# Designing a minibinder for an Rrf2 family regulator

The target is an Rrf2 family transcriptional regulator from Vibrio parahaemolyticus.

Target sequence: MNLSNKGTLLHGKLNLAIYTLGHLVGKIEPVSLRQLAVDSGCSVSYLEQTFCLLLKANIVTSTRGPGGGYMLSDITGTKTSVRSIVLAIDSETFSQCRNNKLYQHLEEAMGYITLAEATASNQD

Starting minibinder: NKKKEKKKIKKLVKIMFNMMYYMYYIKHGKEYPPPPPPHHNTKEAIKAILADESNPFRKRLKRLLKEVKKDPEALKQFKELLKED

Here is the predicted structure of the unmutated complex.
Amino acid sequence: MNLSNKGTLLHGKLNLAIYTLGHLVGKIEPVSLRQLAVDSGCSVSYLEQTFCLLLKANIVTSTRGPGGGYMLSDITGTKTSVRSIVLAIDSETFSQCRNNKLYQHLEEAMGYITLAEATASNQD
Amino acid sequence: NKKKEKKKIKKLVKIMFNMMYYMYYIKHGKEYPPPPPPHHNTKEAIKAILADESNPFRKRLKRLLKEVKKDPEALKQFKELLKED
């Protein structure tokens, strides 16, 4: 994985998380990390790290055993905001920047963008 | 530390605008593996999103910029970030 610096890592993790979560939108059965790795083009090991954070934040749920994998906690992705994904993956930036006025506007804007919007139709 | 805070906010701004650009590429069937997000300075990223009528984030970006312009401290910080590009 080419996540060798903080800027690249943060950038890659967020985009990868949203892209990978897009494959879960509307899925009513668990999707394995191996299938998600095929679909997203990243290693299973890298997805394990990212999905650990998403699981802790209850953005996804997991099922163990044969046929197991991950599902969105909010299956349609219409109640899952980009803000919640960013907070799950990089809570330190939020805590360090919460009093910054520009950051507050950025955070609010991310709260209005849903996972469904970020990964779905290009219609207005 | 104000210097570290500013760097983190600048990176977050770039990530948000690249996300708006990158997710549009994925939605329109851009091939796997996804390309690295383009490296735009912040002004160029904003221009690219606003110029693309089919970008689903165009309206939300307009809203963000309007709200930043109404907040003098946020606007000052935003202008400072733009100068560093």
């Amino acid at each position: 994985m080419n996540l060798s610096n903080k800027g690249t890592l943060l950038h890659g993790k967020l985009n990868l998380a949203i892209y990978t979560l897009g494959h879960l939108v509307g899925k009513i059965e668990p999707v394995s990390l191996r299938q998600l790795a095929v679909d997203s083009g990243c290693s299973v090991s890298y997805l394990e790290q990212t999905f650990c954070l998403l699981l802790k934040a209850n953005i996804v749920t997991s099922t163990r055993g044969p046929g197991g994998g991950y599902m969105l906690s909010d299956i349609t992705g219409t109640k899952t905001s980009v803000r919640s994904i960013v907070l799950a993956i990089d809570s330190e930036t939020f805590s360090q920047c919460r009093n910054n006025k520009l950051y507050q506007h950025l955070e609010e804007a991310m709260g209005y963008i849903t996972l469904a919007e970020a990964t779905a139709s290009n219609q207005d | 530390n104000k210097k570290k805070e500013k760097k983190k906010i600048k990176k977050l701004v770039k990530i948000m605008f690249n996300m708006m650009y990158y997710m549009y590429y994925i939605k329109h069937g851009k091939e796997y593996p996804p390309p690295p997000p383009p490296h735009h300075n912040t002004k160029e990223a904003i221009k690219a999103i606003l110029a693309d009528e089919s970008n689903p984030f165009r309206k939300r970006l307009k809203r963000l910029l309007k709200e930043v312009k109404k907040d003098p401290e946020a606007l000052k910080q935003f202008k400072e970030l733009l100068k560093e590009d």

All structures and effects on binding here are a model's informed guesses, computed rather than measured.

## Helix 1 and its partners in helices 3 and 4

Problem: How do the binder mutations I15A and E73N compare with the starting design?

Solution: The pair is predicted to be neutral, so the start remains the incumbent. I15 rests on target L14, which alanine only grazes, and N73 gives up the contact with target K101. The pose shifts, and binder E5 loses its hydrogen bond to target N100. Neither original side chain seems essential.

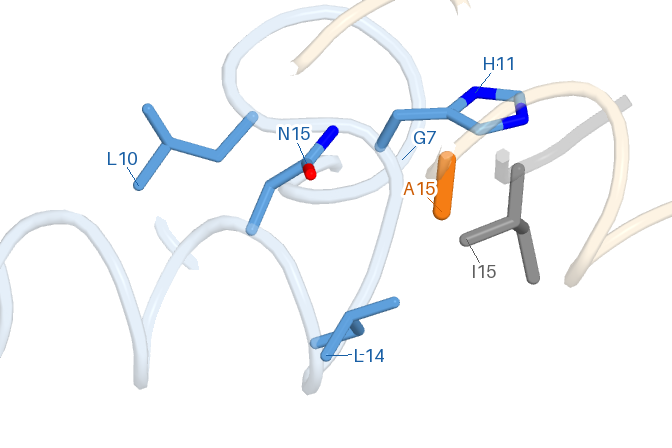
I15A near target H11, L14 and N15, with the old side chain gray, the new one orange and target residues blue. Each close-up shows one of several predicted models, with close polar atoms joined by dashes; the discussion ignores those that don't recur across predictions.

Problem: What happens with L12G, E73G and L81M?

Solution: This variant is predicted to bind worse than the incumbent. Glycine removes the packing of L12 against target Y103 and M110, and G73 hardly reaches target K101. M81 gains contact with target L102, but the pose moves and binder I9 leaves target L102 and Y103. Stripping a hydrophobic side chain from helix 1 is a plausible cause, though three mutations share responsibility.

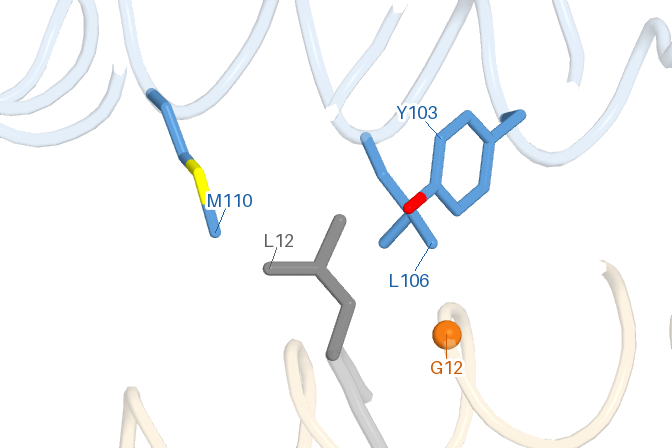
L12G beside target Y103, L106 and M110.

Problem: Do E5L, I15Q and A74R help or hurt?

Solution: Together they are predicted to be strongly deleterious. L5 cannot make the hydrogen bond from E5 to target N100, and lies against target T93, Q96 and Y103 in a shifted pose. Q15 only brushes target L14, while R74 trades target K101 for L102. Binder I9 also loses target C97 and N100, so this end of helix 1 may be poorly anchored.

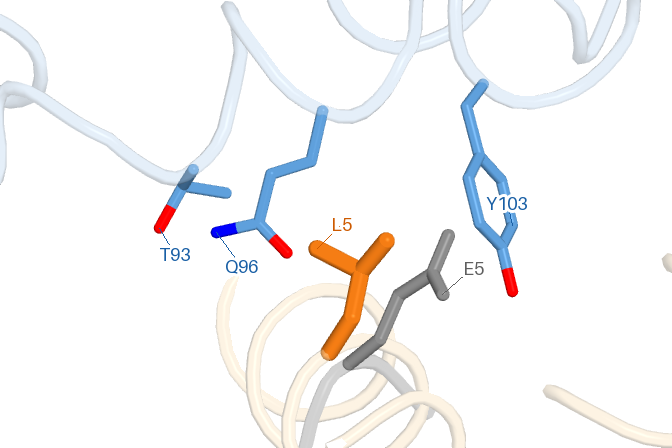
E5L with target T93, Q96 and Y103, the old binder overlaid on the new pose.

Problem: What is the effect of K8A with R60H?

Solution: The variant is expected to be a stronger binder and becomes the incumbent. K8 lies along target T93 and Q96, whereas the small A8 meets target F94, as binder L12 now does too. H60 gives up arginine's salt bridge to target E117 and its hydrogen bond to the target Y112 backbone. It still packs against target Y112 and I113 and hydrogen-bonds to E117, while binder K59 takes over the salt bridge. New packing on F94 may explain the gain, but neither mutation is tested alone.

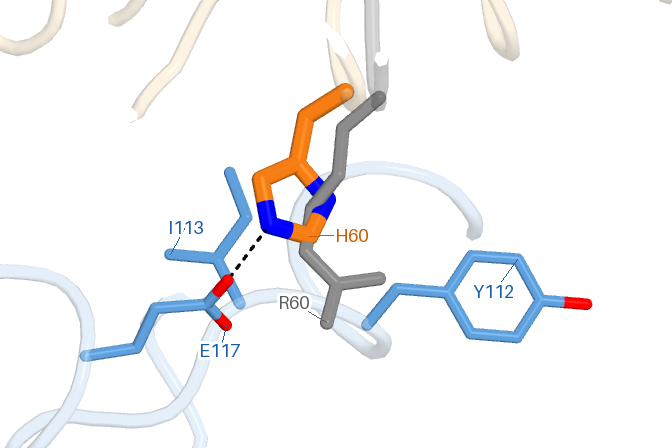
R60H among target Y112, I113 and E117.

Problem: How does the incumbent respond to M19L and F57Y?

Solution: Binding is predicted to be worse. The branched L19 keeps target I18 but exchanges the hydrophobic V82 for the polar N15. In helix 3, Y57 adds a hydrogen bond to the backbone of target A118 yet loses target I113. The new bond apparently does not repay the lost hydrophobic contacts.

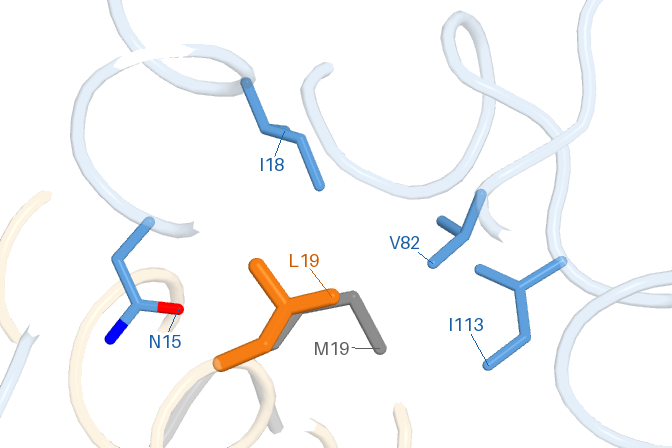
M19L with target N15, I18, V82 and I113.

## Helix 3, the loops and the middle of helix 1

Problem: What follows from I15L, P33K and L64Q?

Solution: A much weaker binder is expected. L64 covers target H105, L106 and A109, but the polar Q64 retains only A109. L15 slips off target L14, and loop position 33 has no lasting contact before or after. Losing hydrophobic cover at 64 is a likely contributor, since the earlier variant that gave up L14 through I15A is predicted to be neutral.

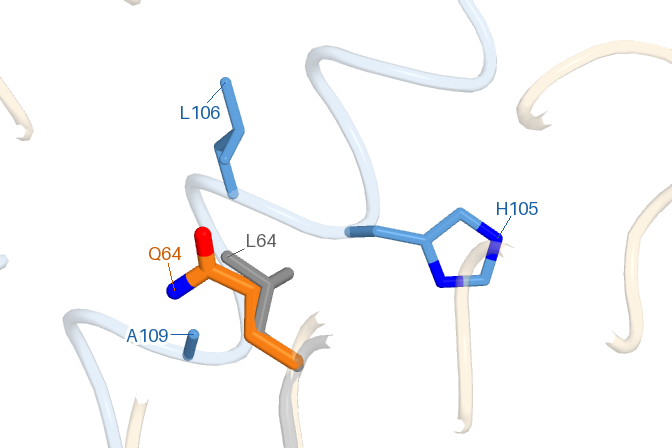
L64Q facing target H105, L106 and A109.

Problem: How does a variant carrying M19H, D71H and E73W fare?

Solution: It is predicted to bind far worse. No reliable pose emerges, so its contacts cannot be read. The mutations replace a methionine lying against target I18 and V82, an aspartate hydrogen-bonded to target H105 and a glutamate beside target K101. Any of them could be responsible.

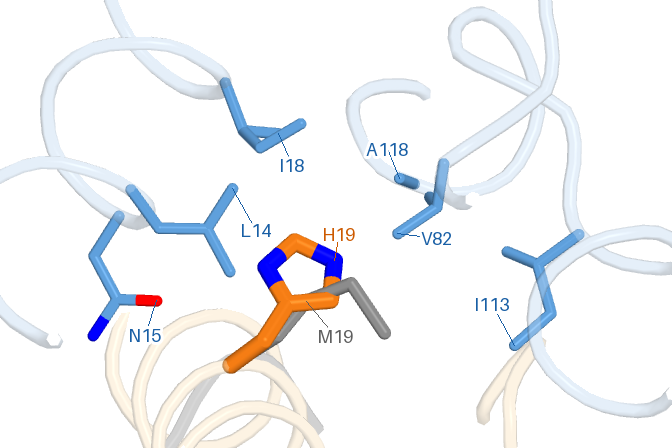
M19H with target L14, N15, I18, V82, I113 and A118.

Problem: What do L12M, I26A and D71L do?

Solution: The combination is predicted to be highly deleterious. M12 touches the same target residues as leucine, namely F94, Y103, L106 and M110. A26 loses target Y19, and L71 stays against target H105 but cannot hydrogen-bond to it. The pose also shifts. Both variants that replace D71 fare badly, which suggests that its hydrogen bond matters, although each has other mutations.

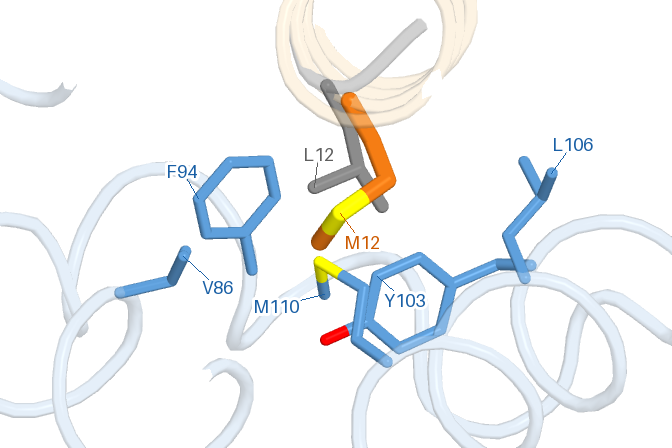
L12M surrounded by target V86, F94, Y103, L106 and M110.

Problem: Is the incumbent improved by Y32F, L64F and E73Q?

Solution: No real change in binding is predicted, and the incumbent stays. F64 keeps target H105, L106 and A109 and adds L102. Q73 still lies against target K101, and loop position 32 remains at the margin. The surface facing 64 seems to accept a larger hydrophobic group without clearly rewarding it.

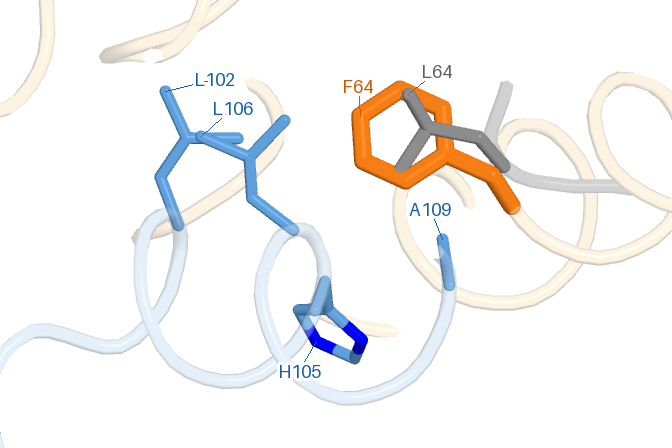
L64F against target L102, H105, L106 and A109.

Problem: What about P33M with L64T?

Solution: This pair is predicted to be deleterious. M33 gains a contact with target K6, but the short T64 reaches only target A109, abandoning H105 and L106. Binder V13 loses target L106 as well. As with glutamine, a polar residue at 64 appears to leave hydrophobic surface poorly covered.

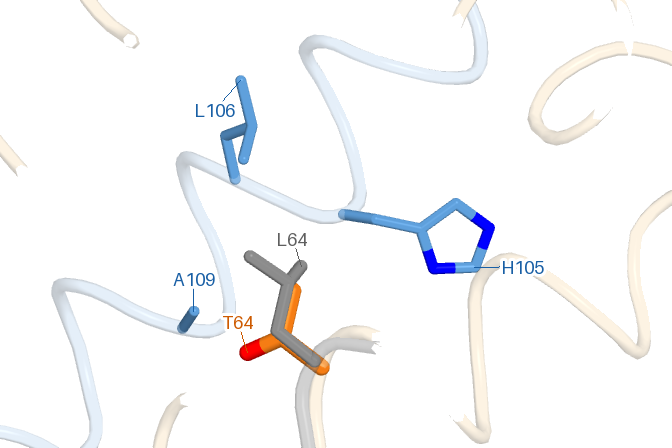
L64T near target H105, L106 and A109.

## Along helix 1 and the adjoining surfaces

Problem: How do E5Q, I15F and E67K change the prediction?

Solution: The variant is predicted to bind better and takes over as the incumbent. Where I15 packs only on target L14, the ring of F15 spans L14, N15, I18, V82 and V86. It seems to fill a largely hydrophobic space that alanine, glutamine and leucine do not. Q5 keeps the hydrogen bond to target N100 and adds one to the target Q96 backbone. In helix 3, K67 replaces a barely engaged glutamate and forms a salt bridge with target E108. All three gain contacts, so the credit cannot be divided.

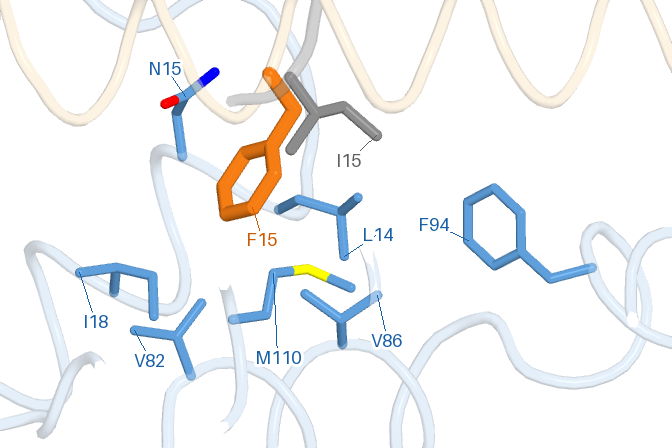
I15F with target L14, N15, I18, V82, V86, F94 and M110.

Problem: What is the result of adding V13M, P34L and L81I?

Solution: These mutations are predicted to be beneficial, and all three pass into the new incumbent. M13 meets target L106 just as valine does, L34 stays clear of the target, and I81 only skims target L102, like the leucine it replaces. Binder K4 and Q5 gain packing on target Q96, while other contacts nearby are lost. The contacts do not clearly explain the improvement.

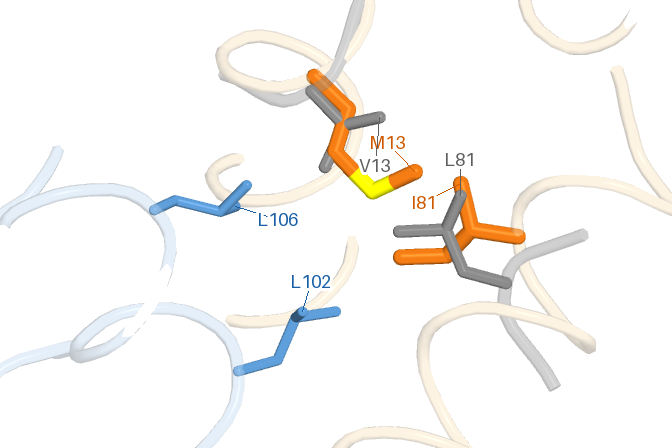
V13M and L81I with target L102 and L106.

Problem: Where do M16L, Y32I and H39S leave the design?

Solution: Their combined effect is predicted to be neutral, so they are not kept. L16 holds target M110 but loses L106. In the loop, I32 picks up target L9, and position 39 remains out of contact. Leucine seems tolerable at 16, though new contacts from binder I26, K27 and H28 could mask a cost.

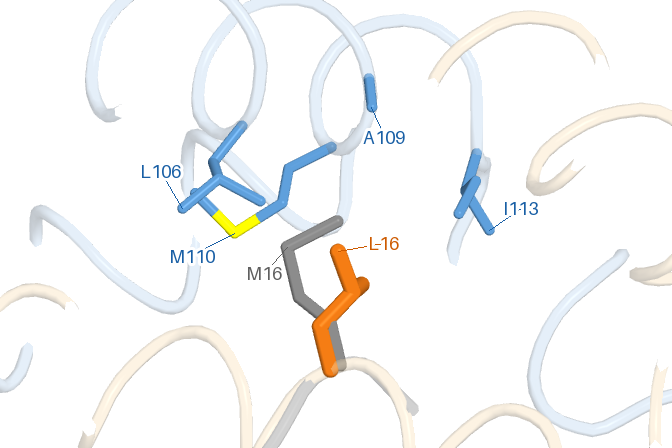
M16L beside target L106, A109, M110 and I113.

Problem: What happens when Y25L accompanies L64S?

Solution: The variant is expected to be a weaker binder. Neither tyrosine nor leucine at 25 makes a lasting target contact. S64 loses target H105 and L106 and scarcely reaches A109. Position 64 is therefore the likelier cause, consistent with the glutamine and threonine variants.

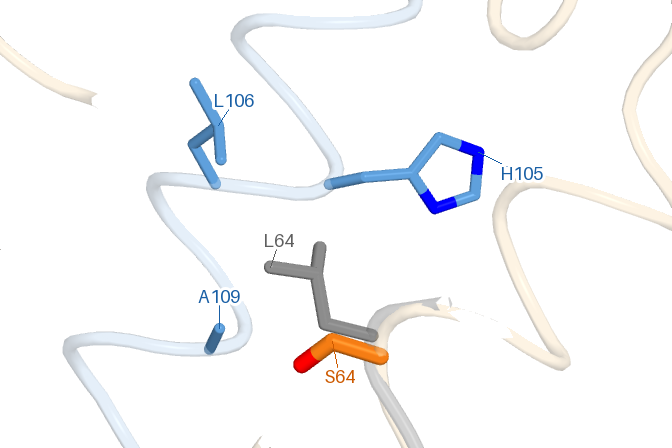
L64S opposite target H105, L106 and A109.

## The edges of the interface

Problem: Do Y22D and H28P alter binding?

Solution: Binding is predicted to stay about the same, and the incumbent stands. Y22 only grazes target L10, whereas D22 packs against it and makes a backbone hydrogen bond to target K6. P28 newly reaches target L3. Meanwhile, binder M19 loses target I113 and binder F57 loses target E117, which may offset these gains near the target's N terminus.

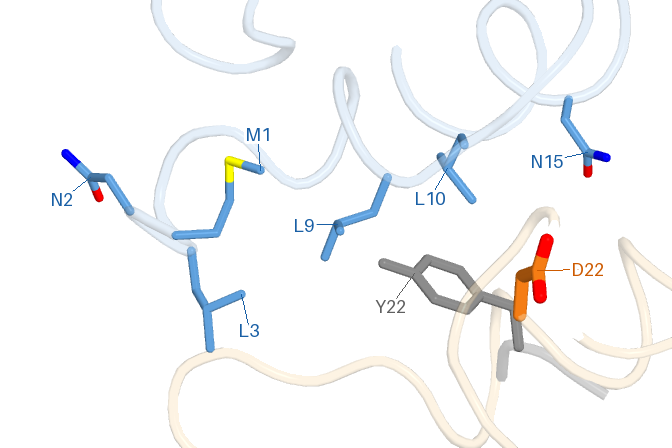
Y22D near target M1, N2, L3, L9, L10 and N15.

Problem: How do K4E, K59E and Q77L compare with the incumbent?

Solution: They too are predicted to be neutral and are left behind. E4 mostly withdraws from target Q96, and E59 loses what is by now only a faint contact with target E117. L77 gives up a hydrogen bond to target N100 but still packs against target L102. These peripheral polar contacts appear dispensable.

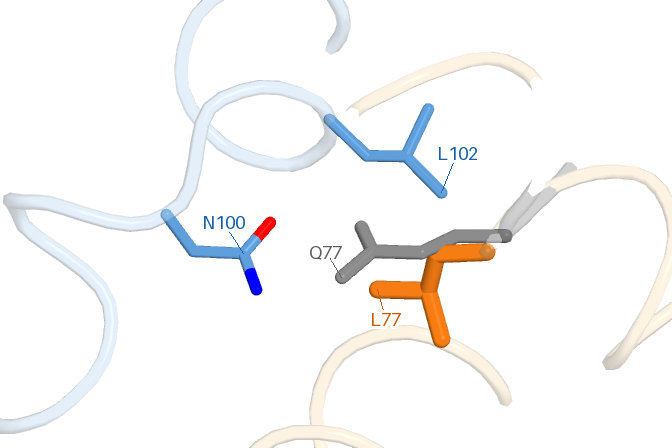
Q77L with target N100 and L102.

Problem: What is the outcome of M16N, Y22R and R63M?

Solution: The variant is predicted to bind worse. N16 keeps target M110 and loses L106, and M63 drops the contact that arginine makes with target Y112. R22 gains packing and a hydrogen bond to the backbone of target L9. Leucine at 16 also loses L106 with no overall penalty, so asparagine's polarity or the loss of Y112 is the more plausible cause.

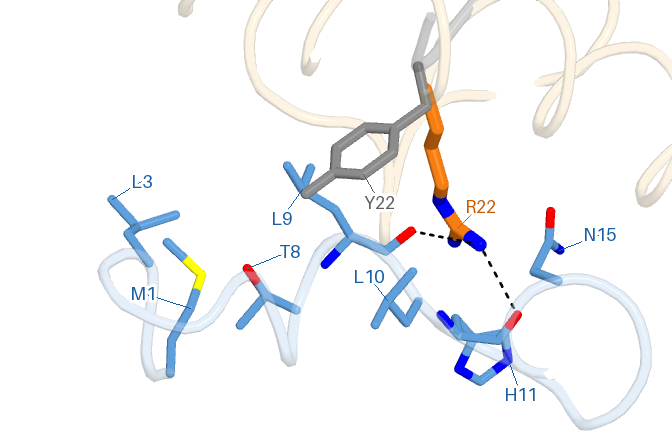
Y22R with target M1, L3, T8, L9, L10, H11 and N15.

## What the target wants from a binder

The best design carries E5Q, K8A, V13M, I15F, P34L, R60H, E67K and L81I. It is predicted to bind far better than the start, with a confidently modelled interface.

Best design: NKKKQKKAIKKLMKFMFNMMYYMYYIKHGKEYPLPPPPHHNTKEAIKAILADESNPFRKHLKRLLKKVKKDPEALKQFKEILKED

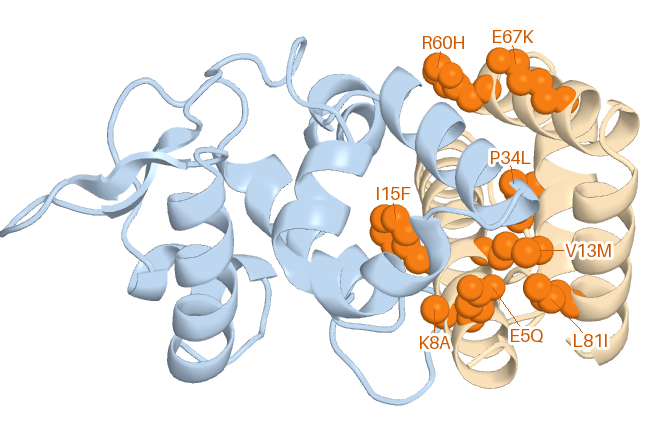
The whole final complex, with the target pale blue, the binder pale orange and side chains that differ from the start as orange spheres.

The predictions favor a hydrophobic face along binder helix 1. A small A8 sits against target F94, and L12 meets target F94, Y103, L106 and M110. The aromatic F15 spans target L14, I18, V82 and V86. I9, M13, M16 and M19 extend this face across target L102, L106, M110 and I113.

In helix 3, the predictions favor leucine or phenylalanine at 64, covering target H105, L106 and A109. Binder F57 and H60 pack around target I113.

Polar partners are favored around this core: binder Q5 for target Q96 and N100, K67 for target E108, and D71 for target H105. Binder positions 4, 32, 59, 73 and 77 appear more forgiving, and extra contacts with the target's N terminus bring no predicted net gain.

The clearest thing to avoid is a polar residue at binder position 64. The predictions also discourage glycine at 12, asparagine at 16, and replacing M19 or D71, though these lessons all come from variants with several mutations.